A minibinder against a Burkholderiales HK97 gp10 family phage protein

The binder covered a long surface of the target, an HK97 gp10 family phage protein from Burkholderiales: an exposed strand edge, the largely nonpolar helix faces beside it, and a neighboring region of loops and aromatic residues. Its first strand paired with that edge, while its helix and tail reached toward the loops. All structures and outcomes here were computed, so they are plausible estimates and not measurements.

Target sequence: MTTKVNVDGFVQGLRATRAKIRRAARPAAQAAAEHCYSLARLYVPISEEAHTFYGRQSKKTGVTYHFSPGTLRDAIYQVYSKSNSTAGRATYHLSWNHTKAPYGYMVHNGTSRAPAHPFITRAMNAGKPDALKIMKAEFIARVQE

Starting binder sequence: MIREFQVTADGSLYFWFVRKGERQLLTRIAPDGTETPNPNYSEEEIMAQERADEEEEDDYPEY

Computed backbone of the complex, before any changes:
Amino acid sequence: MTTKVNVDGFVQGLRATRAKIRRAARPAAQAAAEHCYSLARLYVPISEEAHTFYGRQSKKTGVTYHFSPGTLRDAIYQVYSKSNSTAGRATYHLSWNHTKAPYGYMVHNGTSRAPAHPFITRAMNAGKPDALKIMKAEFIARVQE
Amino acid sequence: MIREFQVTADGSLYFWFVRKGERQLLTRIAPDGTETPNPNYSEEEIMAQERADEEEEDDYPEY
């Protein structure tokens, strides 16, 4: 009697299980990023009054930009980064739209004349414990599907 | 300014910062929750460098 082990079927089964685990990385990363995104919107300072901005682009065009309170908060975004992701490695960006709110660097990092209000950094640091819990819950849920 | 969250299939979480197209690690959190910061980088130093770049290149109003 000859017993034949199906090595190809066993290997394909391991690859399918690994692929399922790898596909869980993106929903885990997205849930963690959404949490930190929410914190960033909470932490960002909102000016009391509308303000004007005259930057490098203004020097070239002569146009002074006007910004209402909340423009920077509304410019915060999170997005999946395809170019920095692979199967089993999911990358999300957390930033703000620098065209909509070019003054955001001064708010976040401060200037020689103004203190920093690092709302992205603060959000990521404060969000770490919850992001880790959220990420683990997503992995468990997706692997058990 | 871009900060990145990166999750790998082994359950690790990575925080990166991206400046001028280059990625540098801020910290790694292992699957067991152990955090290993990059000892060569701090948020304070990164922010100071970004502030210096901003003040050299652009004339921003006070906020």
């Amino acid at each position: 009697m000859t017993t034949k082990v199906n090595v190809d079927g066993f290997v394909q089964g391991l690859r399918a299980t690994r692929a399922k685990i790898r596909r869980a990385a993106r929903p885990a990363a997205q849930a963690a990023a959404e949490h930190c995104y929410s914190l960033a919107r909470l932490y960002v300072p909102i000016s009391e009054e509308a303000h004007t901005f005259y930057g490098r682009q203004s020097k070239k065009t002569g146009v002074t930009y006007h910004f209402s309170p909340g423009t920077l908060r509304d410019a915060i975004y999170q997005v999946y980064s395809k170019s920095n992701s692979t199967a089993g490695r999911a990358t999300y960006h957390l930033s703000w739209n620098h065209t909509k709110a070019p003054y955001g660097y001064m708010v976040h990092n401060g200037t020689s004349r103004a203190p920093a209000h690092p709302f992205i950094t603060r959000a990521m640091n404060a969000g770490k414990p919850d992001a880790l819990k959220i990420m683990k819950a997503e992995f468990i849920a997706r692997v058990q599907e | 300014m871009i900060r990145e969250f990166q999750v790998t299939a082994d359950g690790s979480l990575y925080f990166w910062f991206v400046r001028k197209g280059e990625r540098q690690l801020l910290t790694r959190i292992a699957p067991d929750g152990t955090e290993t910061p990059n000892p060569n980088y701090s948020e304070e130093e990164i922010m100071a460098q970004e502030r210096a770049d901003e003040e050299e290149e652009d004339d921003y109003p006070e906020y």

The first mutant, M1W/V7L/T8N/Y60V, was a large predicted regression from the starting design. W1 kept the old contacts and added target N109, but L7 left target A29 and F139 for A25, and N8 only grazed target R89. V60 traded target M106 for R113. Poorer packing along the strand and tail may have been responsible, though no single mutation could be blamed.

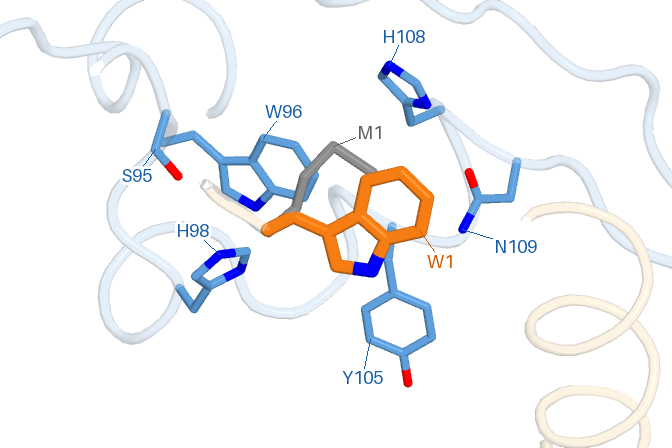
M1W near target W96, H108 and N109, with the old side chain gray, the new one orange and target residues blue. These views use one predicted model apiece and draw its polar contacts as dashes; a bond that most other predictions lack is treated as absent in the text.

The F5L mutant was predicted to bind better and became the running best. This strand position kept its backbone hydrogen bond to target Y92, while its side chain moved from target A33, C36, L94 and M124 to A29 and A32. Leucine probably fitted against this alanine-rich helix face more comfortably than the larger, rigid ring.

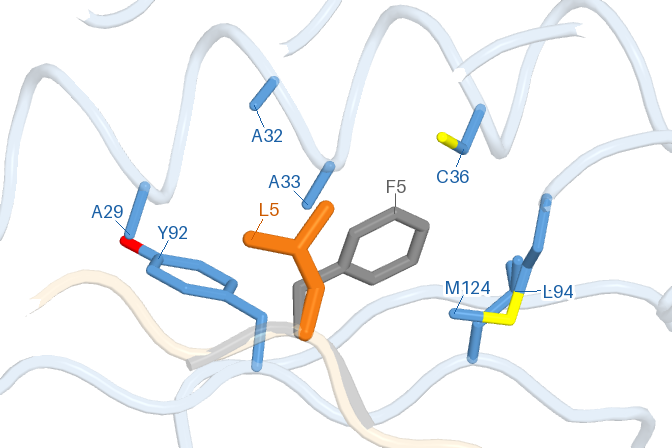
F5L among target A29, A32, A33, C36 and Y92.

The predicted outcome for F17A/E54Y/S57-containing mutant F17A/E54Y/E57S/P61M was a gain, and all four mutations were carried forward with F5L. Where proline had made no stable contact in the running best, M61 lay against target F53, Y65, F67 and P102, an aromatic-rich patch suited to a flexible nonpolar side chain. Binder Y54 kept target Y105 and added M106, and the S57 backbone gained a hydrogen bond to target R56. Position 17 had no lasting contact before or after. The added nonpolar packing was a likely, but not isolated, cause.

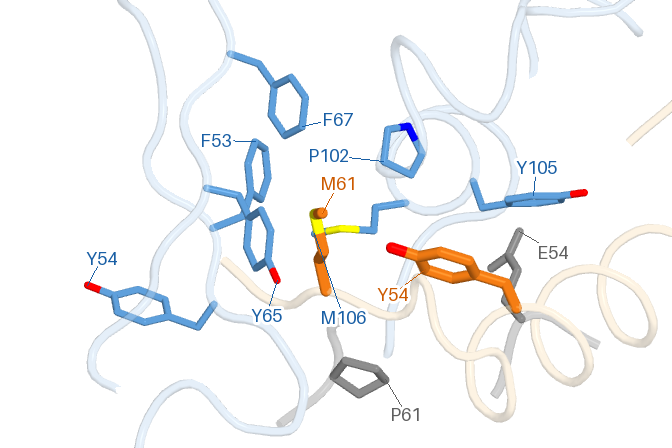
P61M and E54Y near target F53, Y65, F67, Y105 and M106, with the old binder laid onto the new pose.

In the R51E mutant, predicted recognition of the target was poorer than in the running best. Arginine had reached from the binder helix to target G110 and T111, hydrogen bonding to the T111 backbone. Glutamate, shorter and unable to donate such a bond, only skimmed that loop. Binder M61 also lost its aromatic partners, which may have added to the cost.

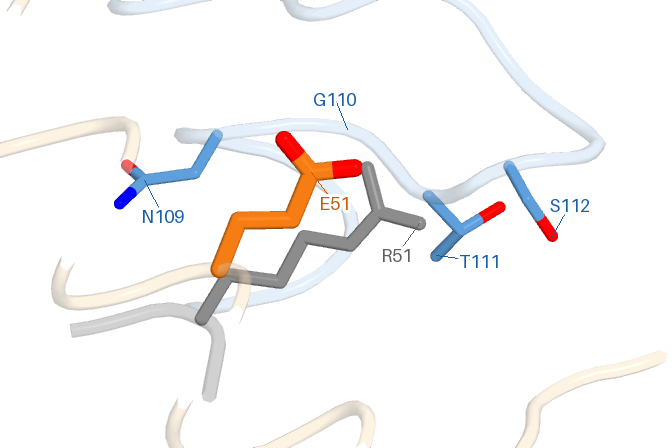
R51E beside target N109, G110, T111 and S112.

With S57W, the complex was expected to form less readily. The tail residue gave up its backbone bond to target R56 and settled on Y65, F67, P102 and M106, while binder M61 lost target Y65, F67 and P102. Tryptophan apparently competed for a patch that methionine already served well.

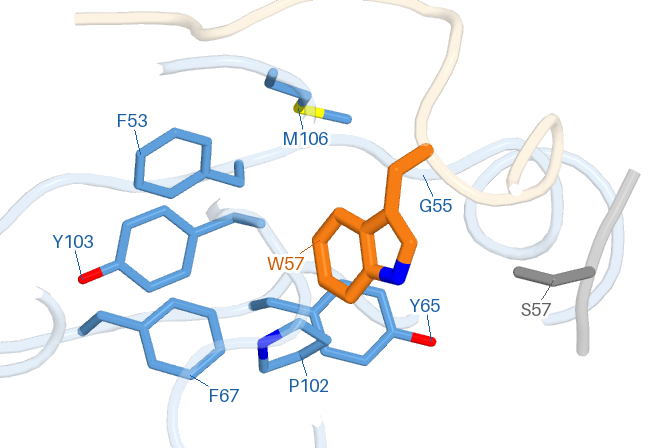
S57W near target Y65, F67, P102 and M106, with the old binder laid onto the new pose.

A9V brought essentially no predicted change from the running best and was not kept. In the loop after the first strand, valine preserved the contacts with target R22 and G88, including the G88 backbone bond, and added I21. Binder L5 lost target A29, so small changes in packing may have cancelled.

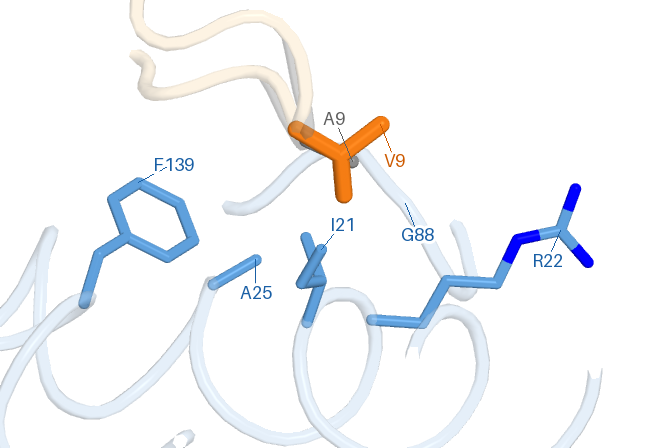
A9V beside target I21, R22 and G88.

The L5V/L13D/R23E/R51D mutant was predicted to bind far worse. It could not be placed reliably on the target, so its contacts were unknown. Previously, L5 had rested on target A29 and A32, L13 on target A131, L132 and M135, R23 on target N84, and R51 on target G110 and T111. A charge facing the nonpolar partners of position 13 was one plausible problem, and shortening positions 5 and 51 was another.

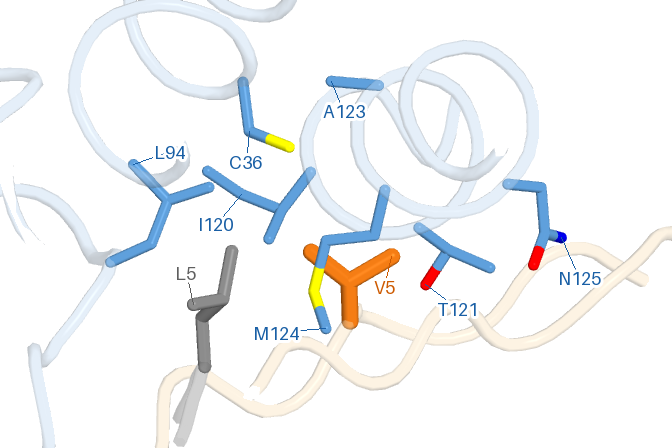
L5V with target C36, L94, I120 and M124, the mutant laid onto the earlier design's pose.

For D59N, the computed outcome was a wash. Aspartate and asparagine alike only brushed target P102, suggesting that the charge at this tail position contributed little. The running best stayed as it was.

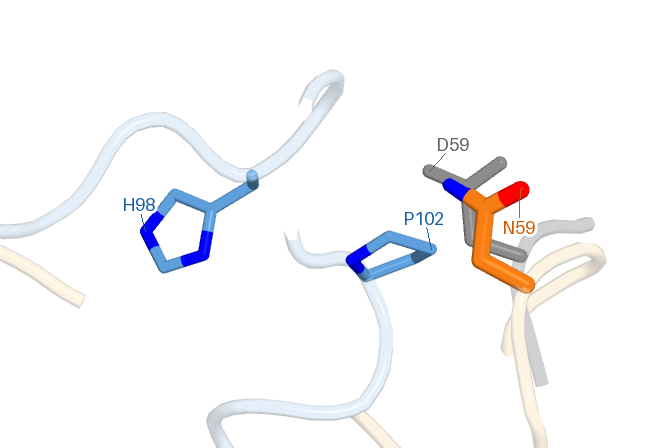
D59N near target H98 and P102.

In L5M/M47E/Y54E/E62D, modelled recognition was far poorer than in the running best. M47 had covered target H108, N109 and P118 and made a backbone bond to N109, all of which glutamate lost. Binder E54 kept target Y105 but not M106, and M5 shifted from target A29 toward A33 and C36. The backbone bond at position 62 moved from target Y54 to T52. Replacing two packing residues of the binder helix with acids probably accounted for part of the loss.

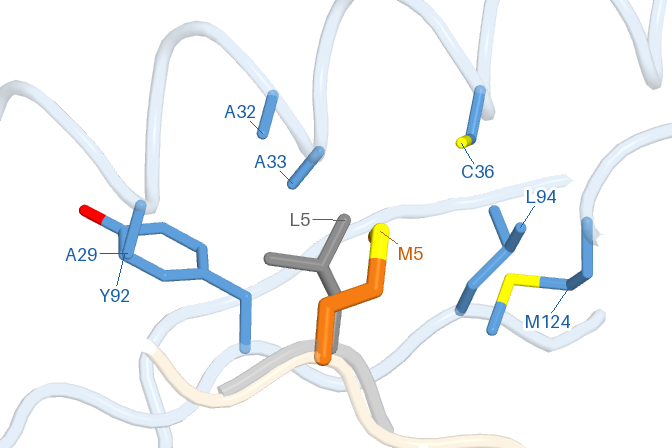
L5M among target A29, A32, A33 and C36.

With E50S, the complex was predicted to form less readily. Serine on the binder helix still hydrogen bonded to target N109, as glutamate had, and also touched Y105. The contacts did not explain the loss.

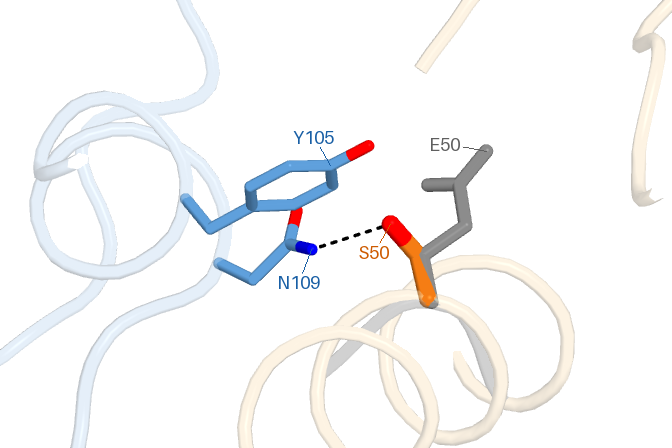
E50S beside target Y105 and N109.

V7M amounted to no real change in predicted binding and was not retained. The strand kept its backbone bond to target A90, and methionine still met A28, A29 and M135 while exchanging F139 for A131. This nonpolar site seemed to accept a longer, flexible side chain without rewarding it.

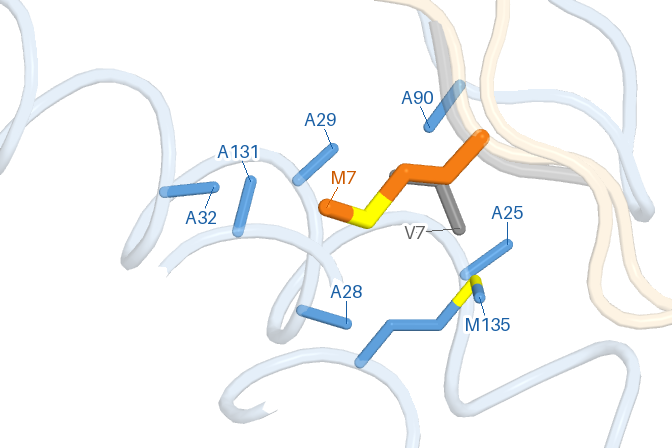
V7M among target A28, A29, A90, A131 and M135.

The I2M/R3P/E43Q/D59Q mutant was predicted to bind about as well as the running best, which stayed in place. M2 moved from target H93 to S95 and W96. P3 kept backbone pairing with target L94, possible because proline can still accept a hydrogen bond, and stayed against I120 and M124. Q43 bonded to target N125 in place of T121, and Q59 settled on target P102. With binder M1 also changing partners, the exchanges appeared to balance.

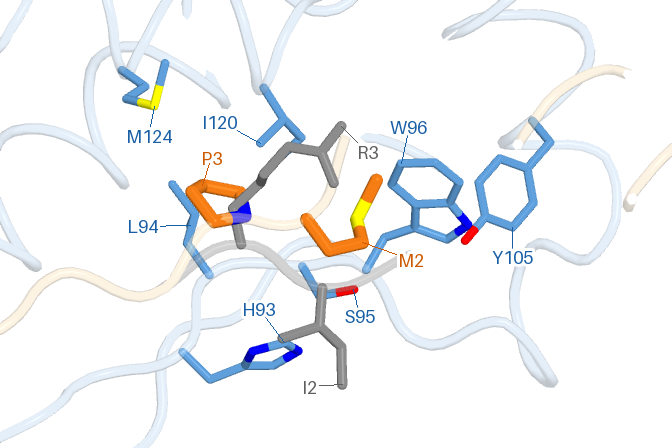
R3P and I2M near target H93, L94, S95, W96 and I120.

The predicted outcome for R3V/E4R/E50P/Y60K was a large loss. V3 kept its strand pairing but lost target M124, and R4 kept a hydrogen bond to target H93 but not to N84. P50 lost the bond to target N109, and K60 made no stable contact where tyrosine had been marginal. Proline may also have distorted the binder helix, although its effect was not separated from the others.

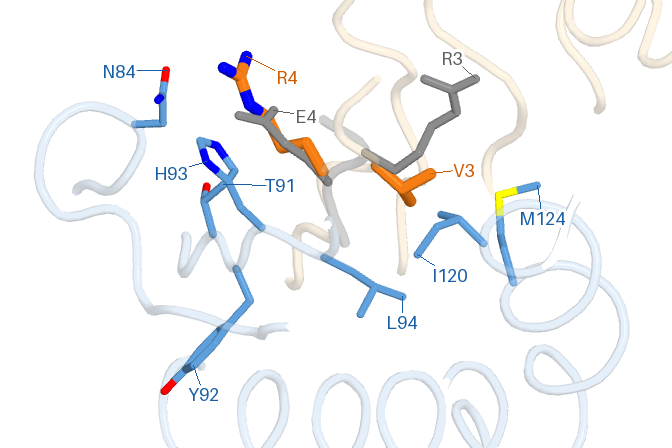
E4R and R3V near target N84, H93, L94 and M124.

In the P31Q mutant, predicted recognition roughly equalled that of the running best, and proline was retained. This loop residue bonded to target K136 through its backbone in both designs, which probably made the side chain unimportant.

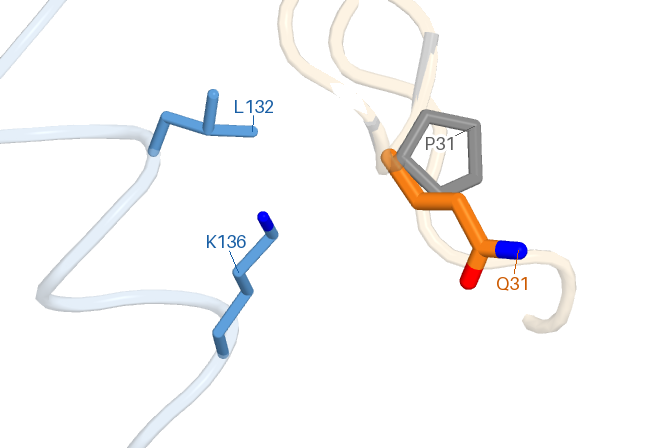
P31Q beside target L132 and K136.

With E62Q, the complex was expected to form less readily. The tail's backbone bond moved from target Y54 to T52, binder S57 lost its bond to target R56, and M61 lost target F53 and Y65. Removing the charge seemed to shift the tail as a whole, and new contacts from binder Y54 evidently did not compensate.

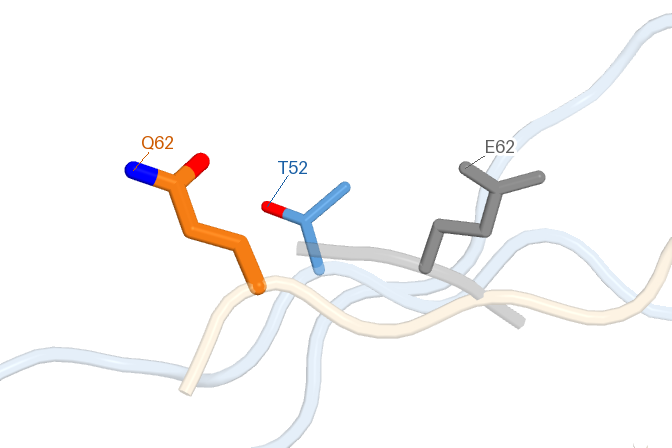
E62Q beside target T52, with the old binder laid onto the new pose.

L5I/R51Q/M61Y/E62V was a predicted regression from the running best. I5 moved from target A29 and A32 to A33 and C36, and Q51 lost the bond to target T111. Y61 left methionine's patch for target Y103 and M106, while V62 touched target Y54 without the backbone bond. Any of these changes could have contributed.

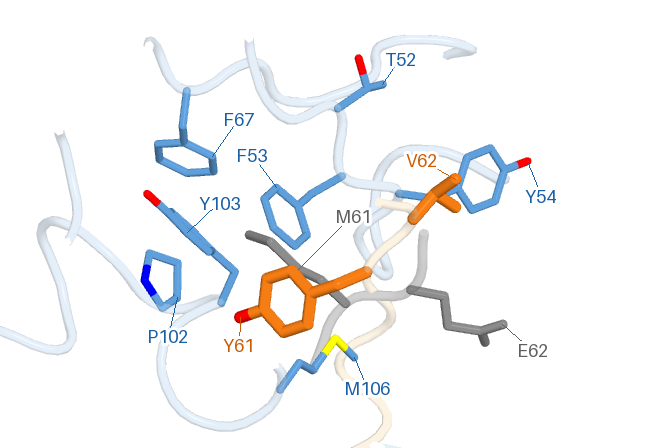
M61Y and E62V near target F53, Y54, Y103 and M106.

The R23Q/E43D/D59E/E62D mutant was predicted to bind much like the running best and was not kept. Q23 still rested on target N84, D43 touched target T121 without the former hydrogen bond, and E59 had no stable partner. D62 preserved the backbone bond to target Y54 and added a salt bridge to R113. These mostly conservative changes apparently left the important contacts intact.

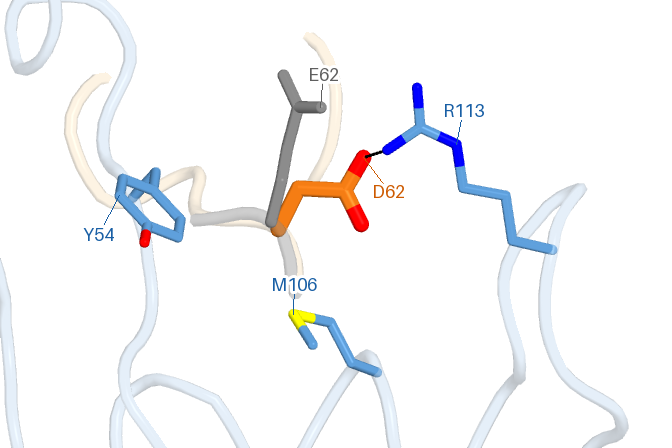
E62D near target Y54, M106 and R113.

The best design overall carried F5L/F17A/E54Y/E57S/P61M. It was predicted to bind far better than the start, with a confidently modelled interface.

Final binder sequence: MIRELQVTADGSLYFWAVRKGERQLLTRIAPDGTETPNPNYSEEEIMAQERADYEESDDYMEY

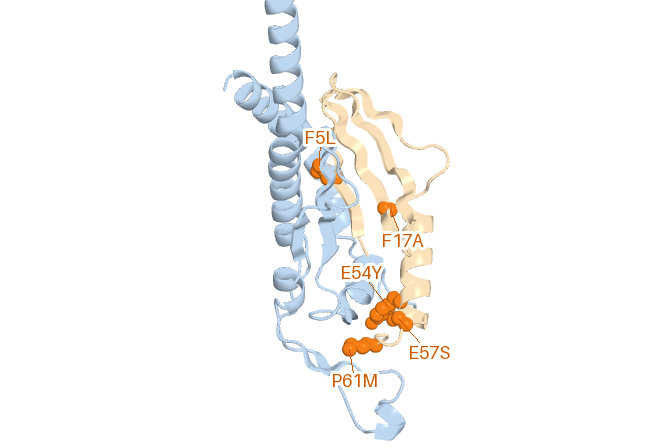
The whole final complex, with the target pale blue, the binder pale orange and side chains that differ from the start as orange spheres.

The predictions favored a binder strand paired through positions 3, 5, 7 and the adjoining 9 with target L94, Y92, A90 and G88, backed by nonpolar side chains facing the target helices. Leucine at position 5 was the only improvement isolated by a single mutation. Valine or methionine served at position 7, and L13 and F15 extended the nonpolar face. On the binder helix, the favored set was M47 and Y54 for packing, E50 at target N109, and R51 reaching the target T111 backbone, though the evidence for 47 and 54 came from combined mutations.

In the tail, the predictions favored serine over tryptophan at 57, methionine at 61 against target F53, Y65, F67 and P102, and an acidic residue at 62 with its backbone paired to target Y54. Binder positions 9, 31 and 59 tolerated the substitutions tried. The changes to avoid, on these predictions, were acids at binder positions 13, 47, 51 and 54, serine or proline at 50, loss of the charge at 62, and a bulky neighbor that displaced M61.